A phenylalanine on a loop of the target, surrounded by five hydrophobic binder side chains, marked this site on Treponema 2-amino-4-hydroxy-6-hydroxymethyldihydropteridine pyrophosphokinase. The binder was a nanobody, and both chains are numbered sequentially. All structures and binding effects described here were predicted rather than measured.

Target: MTEMETVVLGLGSNRDSEDLTSMQILSGACRALSGFVNIRSWSGVYRTKAMYYENQNDFLNMVVCAETDLSPHRLLDKIHIVEARFGRDRTLEIRNGPRTLDIDIELFGFCRINEADLVVPHEKFGERAFVLKPLLDIFMECADVKEGGSSYLCGLPYDAAYVEKSLSLLAGQGIEKILDSADFRF

Starting nanobody: EVQLVESGGGLVKPGGSLRLSCAASGFTLSGNVMAWFRQAPGKEREFVSKISSDGRTYYADSVKGRFTISRDNAKNSLYLQMNSLRAEDTAVYYCARIIREPPPFLIIWGQGTLVTVSS

Here is the predicted structure of the unmutated complex.
Amino acid sequence: MTEMETVVLGLGSNRDSEDLTSMQILSGACRALSGFVNIRSWSGVYRTKAMYYENQNDFLNMVVCAETDLSPHRLLDKIHIVEARFGRDRTLEIRNGPRTLDIDIELFGFCRINEADLVVPHEKFGERAFVLKPLLDIFMECADVKEGGSSYLCGLPYDAAYVEKSLSLLAGQGIEKILDSADFRF
Amino acid sequence: EVQLVESGGGLVKPGGSLRLSCAASGFTLSGNVMAWFRQAPGKEREFVSKISSDGRTYYADSVKGRFTISRDNAKNSLYLQMNSLRAEDTAVYYCARIIREPPPFLIIWGQGTLVTVSS
């Protein structure tokens, strides 16, 4: 029997596409992801400031926790297809510039990968409030529901206490929740 | 030197029980994330249970309700009580310490103890 692995995906968008707002892009991305991963929980949506280019929109960021039987490399391949569907062209993008949709693998079970094209946990996992704050909300919501925690969250090396401590060390990264998870639809 | 030594494996009939122990040396068990993993023949190592730094316990769906993880800080030991054992629980069971600092995480593995569930 194939065992499912718990994955944490970070999603971001700071540029509308021709037909869709950034919020609609995040919703469409989650719908597309649900075609190949089993989405178990999602965060609310957060706004963060884009720091590297004038006249950029703020980023909208969220985190999704899911289960998958895909390998990390197969998951990455499918993620790239989703990003392309929403207008991401990696050959045209400026480093740290506007992006229609960006999906990162933040955690993949207890896997550690350090390859040129794939680093898991994400190389900046513990350094970004726009990942850690949404993830903490997911951990706290699950902790409040049942003692002993959710079974899908047990498949991760990090817990709420670690994330909360890491966030306390990241003072000055301005983020704001703009939509609660209960109001996010896909 | 950090060491994790598992014991308590053996042959048991379906429906039976076993208690695995993991003696830790070279570090204090309390305040650490500790886990049990298992590896069946021809399969990849898979998560079974963990006890997090805040004391919460977690279980893979395949074992929830049948297995109980615990620790005894005075004996610096981790335990896995396994009840209602099934043939598919046959595996080498590993005690693990999950070190989260510095990032990325690192896993320190024990040597493993074999559990065989067979009629």
């Amino acid at each position: 029997m194939t065992e499912m692995e718990t994955v944490v995906l970070g999603l971001g968008s700071n540029r509308d596409s021709e037909d869709l707002t950034s919020m609609q892009i995040l919703s469409g991305a989650c719908r597309a992801l649900s075609g190949f991963v089993n989405i178990r929980s999602w965060s609310g949506v957060y706004r963060t400031k884009a720091m590297y280019y004038e006249n950029q929109n703020d980023f909208l960021n969220m985190v999704v926790c899911a289960e998958t039987d895909l390998s990390p490399h197969r998951l990455l391949d499918k993620i790239h297809i989703v990003e392309a569907r929403f207008g991401r062209d990696r050959t045209l993008e400026i480093r740290n510039g506007p992006r229609t949709l960006d999906i990162d693998i933040e955690l993949f079970g207890f896997c550690r990968i350090n390859e040129a094209d794939l680093v898991v946990p994400h190389e900046k996992f513990g350094e970004r409030a726009f990942v850690l704050k949404p993830l903490l909300d997911i951990f706290m919501e699950c902790a409040d529901v049942k003692e002993g925690g959710s079974s899908y969250l047990c498949g991760l090396p990090y817990d709420a206490a670690y994330v909360e401590k890491s966030l306390s060390l990241l003072a000055g990264q301005g983020i704001e929740k703009i939509l609660d998870s209960a109001d996010f639809r896909f | 030197e950090v060491q994790l030594v598992e014991s308590g494996g053996g042959l048991v009939k379906p429906g039976g029980s076993l208690r695995l122990s993991c003696a830790a040396s070279g570090f204090t068990l309390s305040g650490n994330v500790m886990a049990w993993f298992r590896q069946a023949p021809g399969k990849e190592r898979e998560f079974v249970s963990k006890i997090s730094s805040d004391g919460r316990t977690y279980y893979a769906d395949s074992v929830k309700g049948r297995f109980t993880i615990s620790r005894d800080n005075a004996k610096n030991s981790l335990y896995l009580q396994m009840n209602s054992l099934r043939a598919e629980d046959t595996a080498v069971y590993y005690c693990a310490r999950i070190i989260r600092e510095p990032p990325p995480f690192l896993i320190i593995w024990g040597q493993g103890t074999l559990v065989t569930v067979s009629s």

That phenylalanine, target Phe110, met the binder's Phe37, Phe47, Ile98, Phe105 and Ile107. CDR2 lay against target Cys154, while CDR3 reached target Arg112, Pro121, Tyr158 and Tyr162. Each design was built on and compared with the best so far, called the working design.

## Design 1: Pro104Phe

Pro104Phe in CDR3 was expected to reduce affinity sharply. The proline had rested on target Pro121, and the mutant could not be placed reliably. The larger ring may have fitted poorly, or the loop may have needed proline's rigidity.

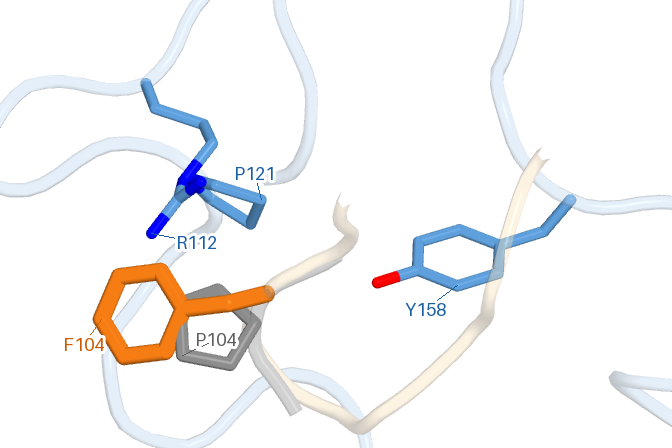
Pro104Phe near target Arg112, Pro121 and Tyr158, with the old side chain gray, the new one orange and target residues blue. Here and below, any dashes link polar atoms that lie close in one sampled model; the text follows the consensus of the predictions, so the two can differ.

## Design 2: Arg100Gly

Reduced affinity was predicted for Arg100Gly in CDR3. Arginine had lain against target Tyr158 and Tyr162 and formed a salt bridge with target Asp159, whereas glycine hardly reached the rings. Binder Glu101 also lost its hydrogen bond to Tyr162, and a new one from the binder's Ser53 backbone to Asp159 apparently did not compensate.

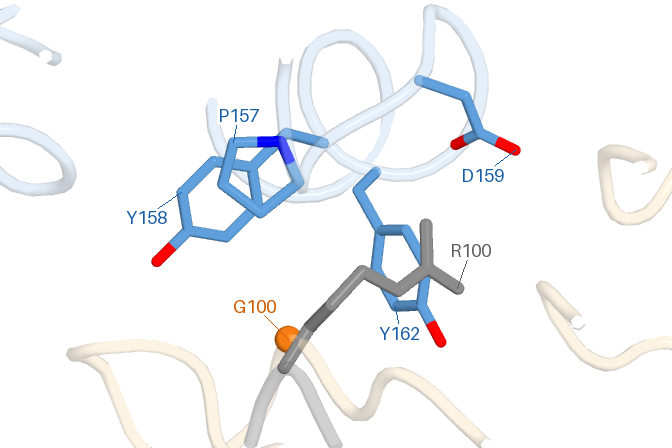
Arg100Gly beside target Tyr158, Asp159 and Tyr162.

## Design 3: Pro103Tyr

Pro103Tyr in CDR3 was expected to enhance affinity and gave a new working design. Proline had only grazed target Tyr162. Tyrosine packed against target Glu123 and Phe125 and hydrogen-bonded to the backbone of target His122. Its large ring and polar tip probably gained enough to outweigh binder Glu101's lost contacts with Tyr162.

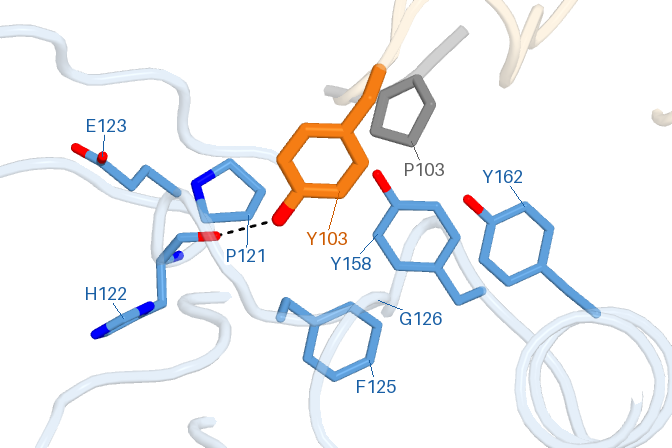
Pro103Tyr among target His122, Glu123, Phe125 and Tyr162.

## Design 4: Glu101Tyr and Leu106Glu

Together, the CDR3 mutations Glu101Tyr and Leu106Glu were predicted to enhance affinity, and both were carried forward. Glu101 had been left without a steady partner, but tyrosine settled against target Tyr162. Binder position 106 only brushed target Arg112 before and after. The new aromatic contact was the likelier cause, though neither mutation was tried alone.

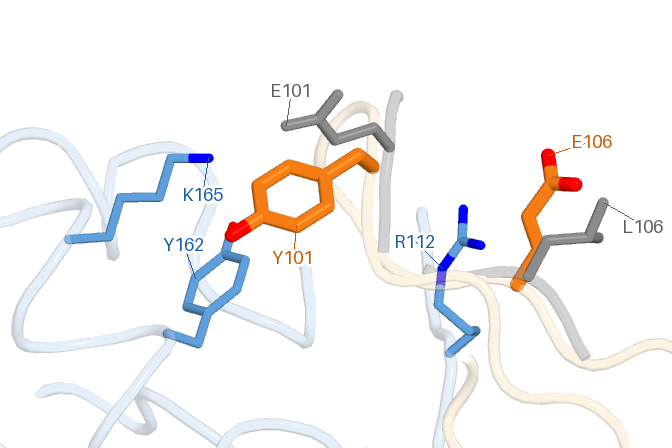
Glu101Tyr and Leu106Glu with target Arg112, Tyr162 and Lys165.

## Design 5: Ile98Pro and Tyr103Gly

Combining Ile98Pro and Tyr103Gly in CDR3 was expected to reduce affinity greatly, and no dependable complex emerged. Ile98 had touched target Phe110, while Tyr103 by now covered target Pro121, Glu123, Phe125 and Tyr158. Glycine removed that ring and proline may have distorted the backbone, but their effects could not be separated.

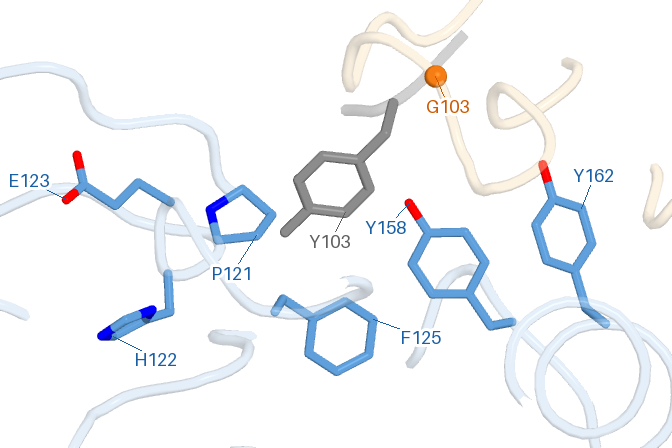
Tyr103Gly near target Pro121, His122, Phe125 and Tyr158.

## Design 6: Lys50Ile and Pro104Leu

Lys50Ile in CDR2 with Pro104Leu in CDR3 strongly reduced predicted affinity and left the binding geometry uncertain. Lys50 had hydrogen-bonded to the backbone of target Cys154 and Leu156, which an isoleucine side chain cannot do. Pro104 had sat against target Arg112 and Pro121. Either loss could have been responsible.

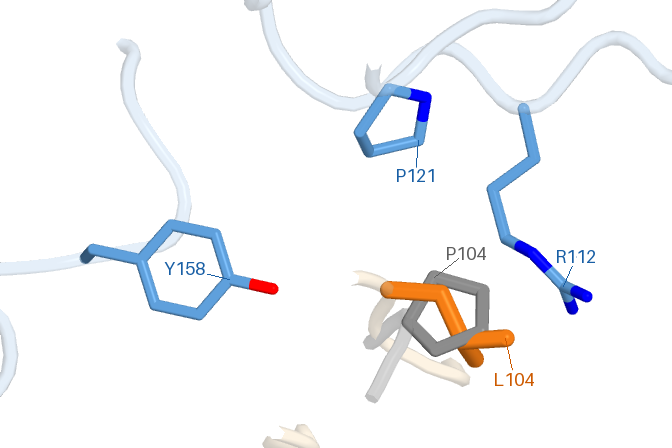
Pro104Leu beside target Arg112, Pro121 and Tyr158.

## Design 7: Tyr101Arg

A large reduction in affinity was expected from Tyr101Arg in CDR3. Tyrosine had leaned on target Tyr162, but arginine found no lasting partner. Binder Tyr103 also slipped off target Pro121 and Tyr158, and binder Phe105 lost its backbone hydrogen bond to Tyr158. Despite some new contacts elsewhere, this suggested that the ring at 101 helped seat the loop.

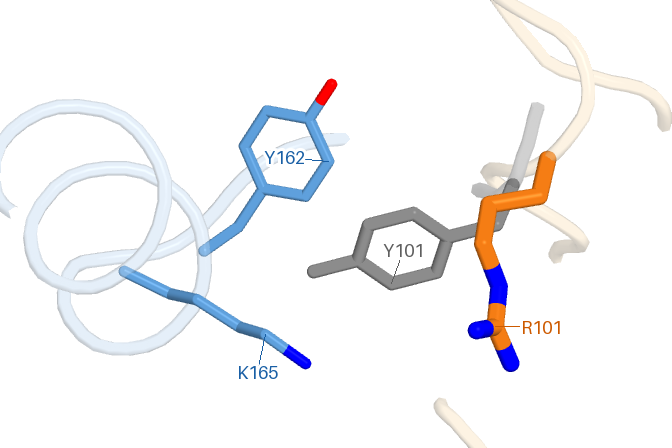
Tyr101Arg near target Tyr162 and Lys165.

## Design 8: Phe105Asp

Phe105Asp in CDR3 was predicted to reduce affinity severely. Phenylalanine had nestled among target Phe110, Arg112, Pro121, Pro157 and Tyr158, its backbone hydrogen-bonding to Arg112 and Tyr158. The mutant had no convincing bound arrangement, plausibly because a short, charged side chain would leave this largely nonpolar space unfilled and be costly to bury.

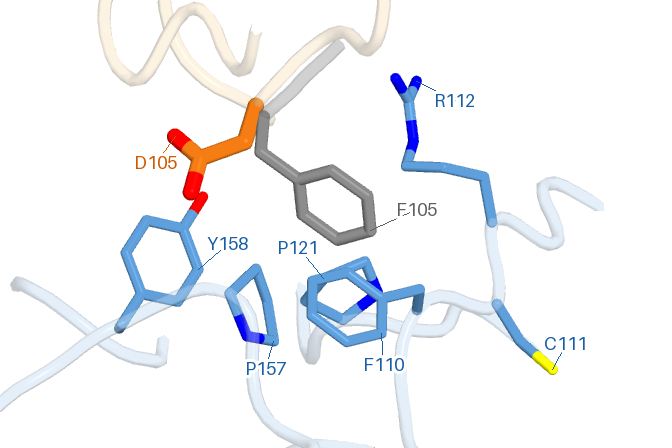
Phe105Asp laid onto the earlier design's pose, among target Phe110, Arg112, Pro121, Pro157 and Tyr158.

## Design 9: Thr57Arg

Thr57Arg in CDR2 was expected to leave affinity about unchanged and was not kept. Threonine had made no consistent contact, while arginine formed a salt bridge with target Glu147 and a backbone hydrogen bond with target Gly148. Binder Tyr59 replaced binder Lys64 against Gly148. Competition from water may have made the new polar contacts worth little.

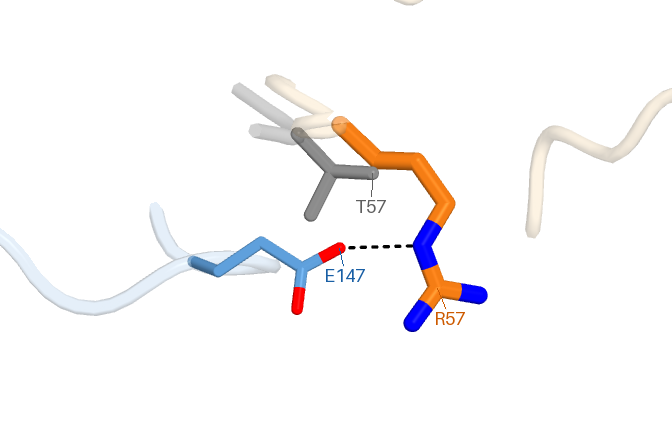
Thr57Arg with target Glu147.

## Design 10: Pro104Thr

With Pro104Thr in CDR3, predicted affinity was greatly reduced. Packing against target Arg112 and Pro121 gave way to a backbone hydrogen bond with target Tyr158. Binder Tyr101 and Tyr103 came off target Tyr162 and Pro121, respectively, suggesting that the loop rearranged without proline's constraint.

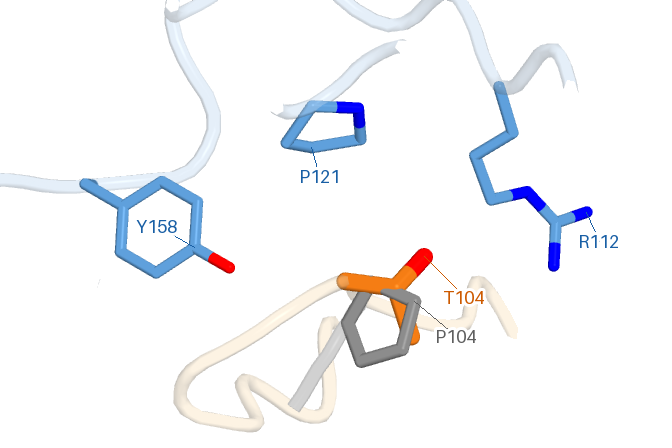
Pro104Thr near target Arg112, Pro121 and Tyr158.

## Design 11: Pro104Asp

Pro104Asp was expected to reduce affinity markedly, even though aspartate formed a salt bridge with target Arg112. The same packing was lost as with threonine, along with binder Tyr103's hydrogen bond to target His122. A matching charge and extra backbone hydrogen bonds seemed a poor exchange for well-seated rings.

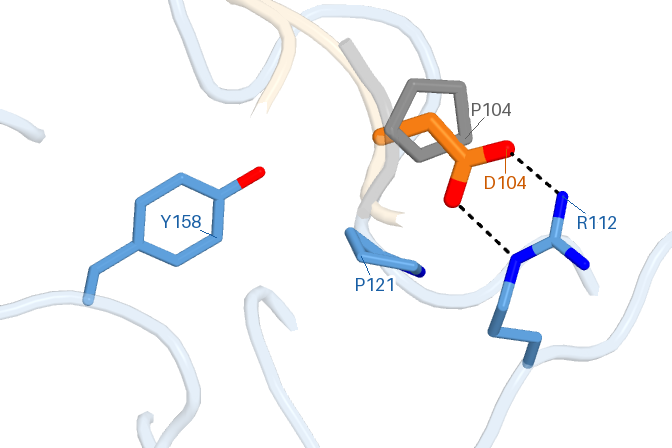
Pro104Asp beside target Arg112, Pro121 and Tyr158.

## Design 12: Ser52Pro and Tyr58His

The CDR2 pair Ser52Pro and Tyr58His was predicted to reduce affinity. Proline, like serine, only skimmed target Asp159, and histidine kept tyrosine's contact with target Cys154. Binder Lys64 left target Gly148, but that had also happened in design 9, so the contacts did not explain the decline.

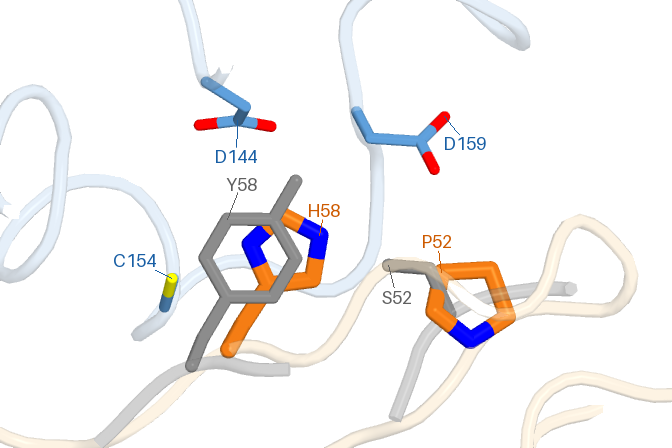
Ser52Pro and Tyr58His with target Asp144, Cys154 and Asp159.

## Design 13: Lys50Thr and Ile98Met

Lys50Thr in CDR2 and Ile98Met in CDR3 were jointly expected to reduce affinity steeply, and the binder's placement became unreliable. Threonine was probably too short to reach the backbone of target Cys154 and Leu156, and methionine may have fitted target Phe110 less snugly than isoleucine. Neither effect was isolated.

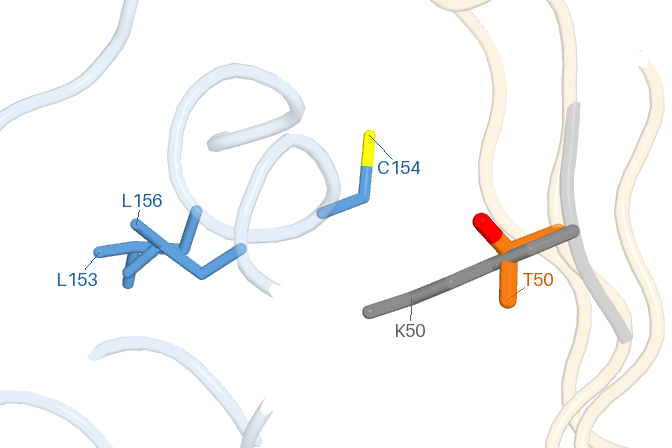
Lys50Thr laid onto the earlier design's pose, near target Leu153, Cys154 and Leu156.

## Design 14: Arg100Gly

Repeated on the current working design, Arg100Gly was predicted to reduce affinity, this time by a large margin. Glycine made a backbone hydrogen bond to target Tyr162 but gave up arginine's packing on target Tyr158 and Tyr162 and its salt bridge. Binder Ser52 and Ser53 engaged target Asp159, apparently without making up the loss.

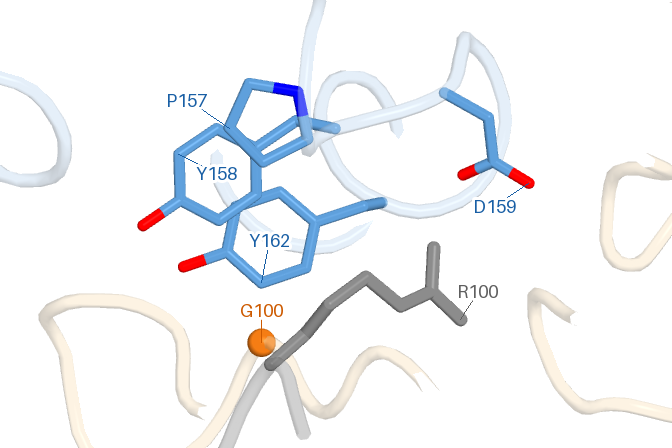
Arg100Gly with target Pro157, Tyr158, Asp159 and Tyr162.

## Design 15: Pro104Ile

Pro104Ile brought a large reduction in expected affinity. Like threonine, isoleucine traded contact with target Arg112 and Pro121 for a backbone hydrogen bond to target Tyr158, and binder Tyr101 and Tyr103 again lost packing. Since hydrophobic, polar and charged replacements all fared badly, proline's backbone geometry was probably what mattered.

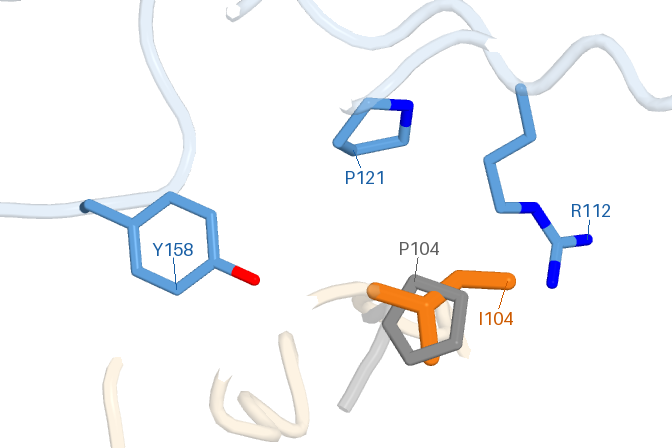
Pro104Ile among target Arg112, Pro121 and Tyr158.

## Design 16: Arg100Leu

Little change in affinity was expected from Arg100Leu in CDR3, and arginine stayed. Leucine gave up the salt bridge to target Asp159 but still lay against target Tyr158 and Tyr162. Set beside the glycine results, this implied that covering those rings counted for more than charge.

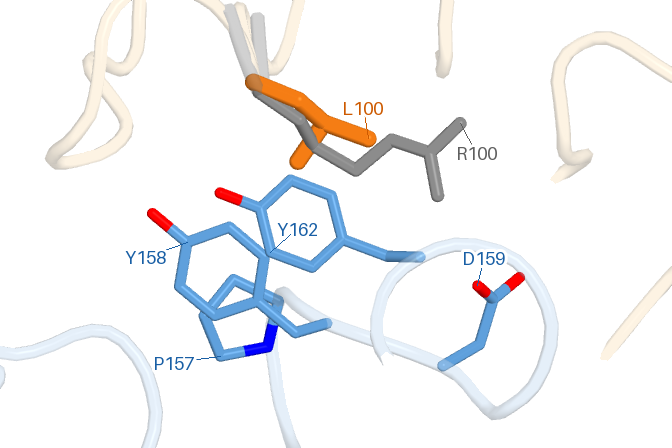
Arg100Leu beside target Tyr158, Asp159 and Tyr162.

## Design 17: Ser52Glu

Ser52Glu in CDR2 was expected to enhance affinity and was kept. Serine had scarcely met target Asp159, and glutamate put a like charge near it, which did not explain the gain. The benefit may have been indirect: binder Tyr58 gained contact with target Gly149, and binder Arg100 hydrogen-bonded to the backbone of target Pro157.

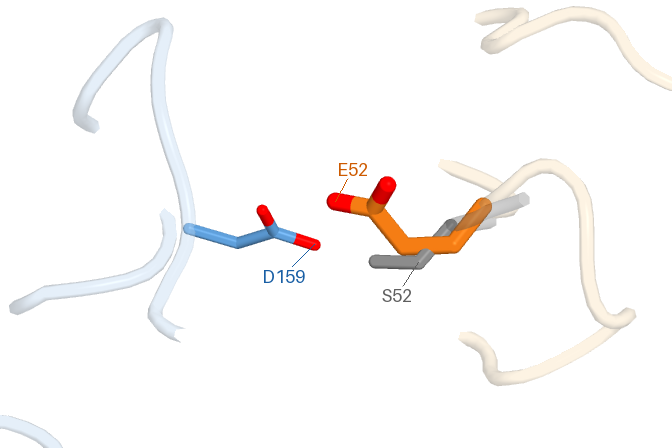
Ser52Glu near target Asp159.

## The final design

Design 17 was the best overall. It carried Ser52Glu, Glu101Tyr, Pro103Tyr and Leu106Glu, which together were expected to enhance affinity greatly over the start, and its interface was modelled with confidence.

Final nanobody: EVQLVESGGGLVKPGGSLRLSCAASGFTLSGNVMAWFRQAPGKEREFVSKIESDGRTYYADSVKGRFTISRDNAKNSLYLQMNSLRAEDTAVYYCARIIRYPYPFEIIWGQGTLVTVSS

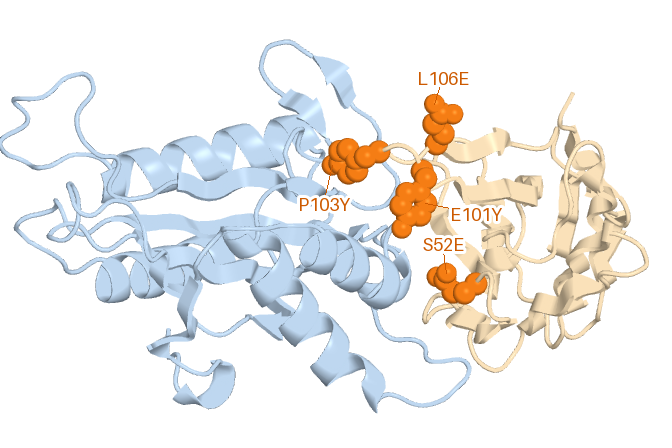
The final complex, with the target pale blue, the binder pale orange and side chains that differ from the start as orange spheres.

The predictions favored a CDR3 that laid rings against the target: Phe105 amid target Phe110, Pro121 and Tyr158, Tyr103 against target Phe125 and the His122 backbone, and Tyr101 on target Tyr162. Binder Pro104 appeared to hold this arrangement, and position 100 suited a side chain long enough to pack, either arginine or leucine.

In CDR2, they favored glutamate over serine at 52, for unclear reasons. They also supported keeping binder Lys50 against the target backbone and Ile98 in the hydrophobic cluster around target Phe110, although both were changed only in pairs. They argued against replacing binder Pro104, putting glycine at 100, or trading the rings at 101 and 105 for charges. New salt bridges brought no predicted gain at binder position 57 or 104.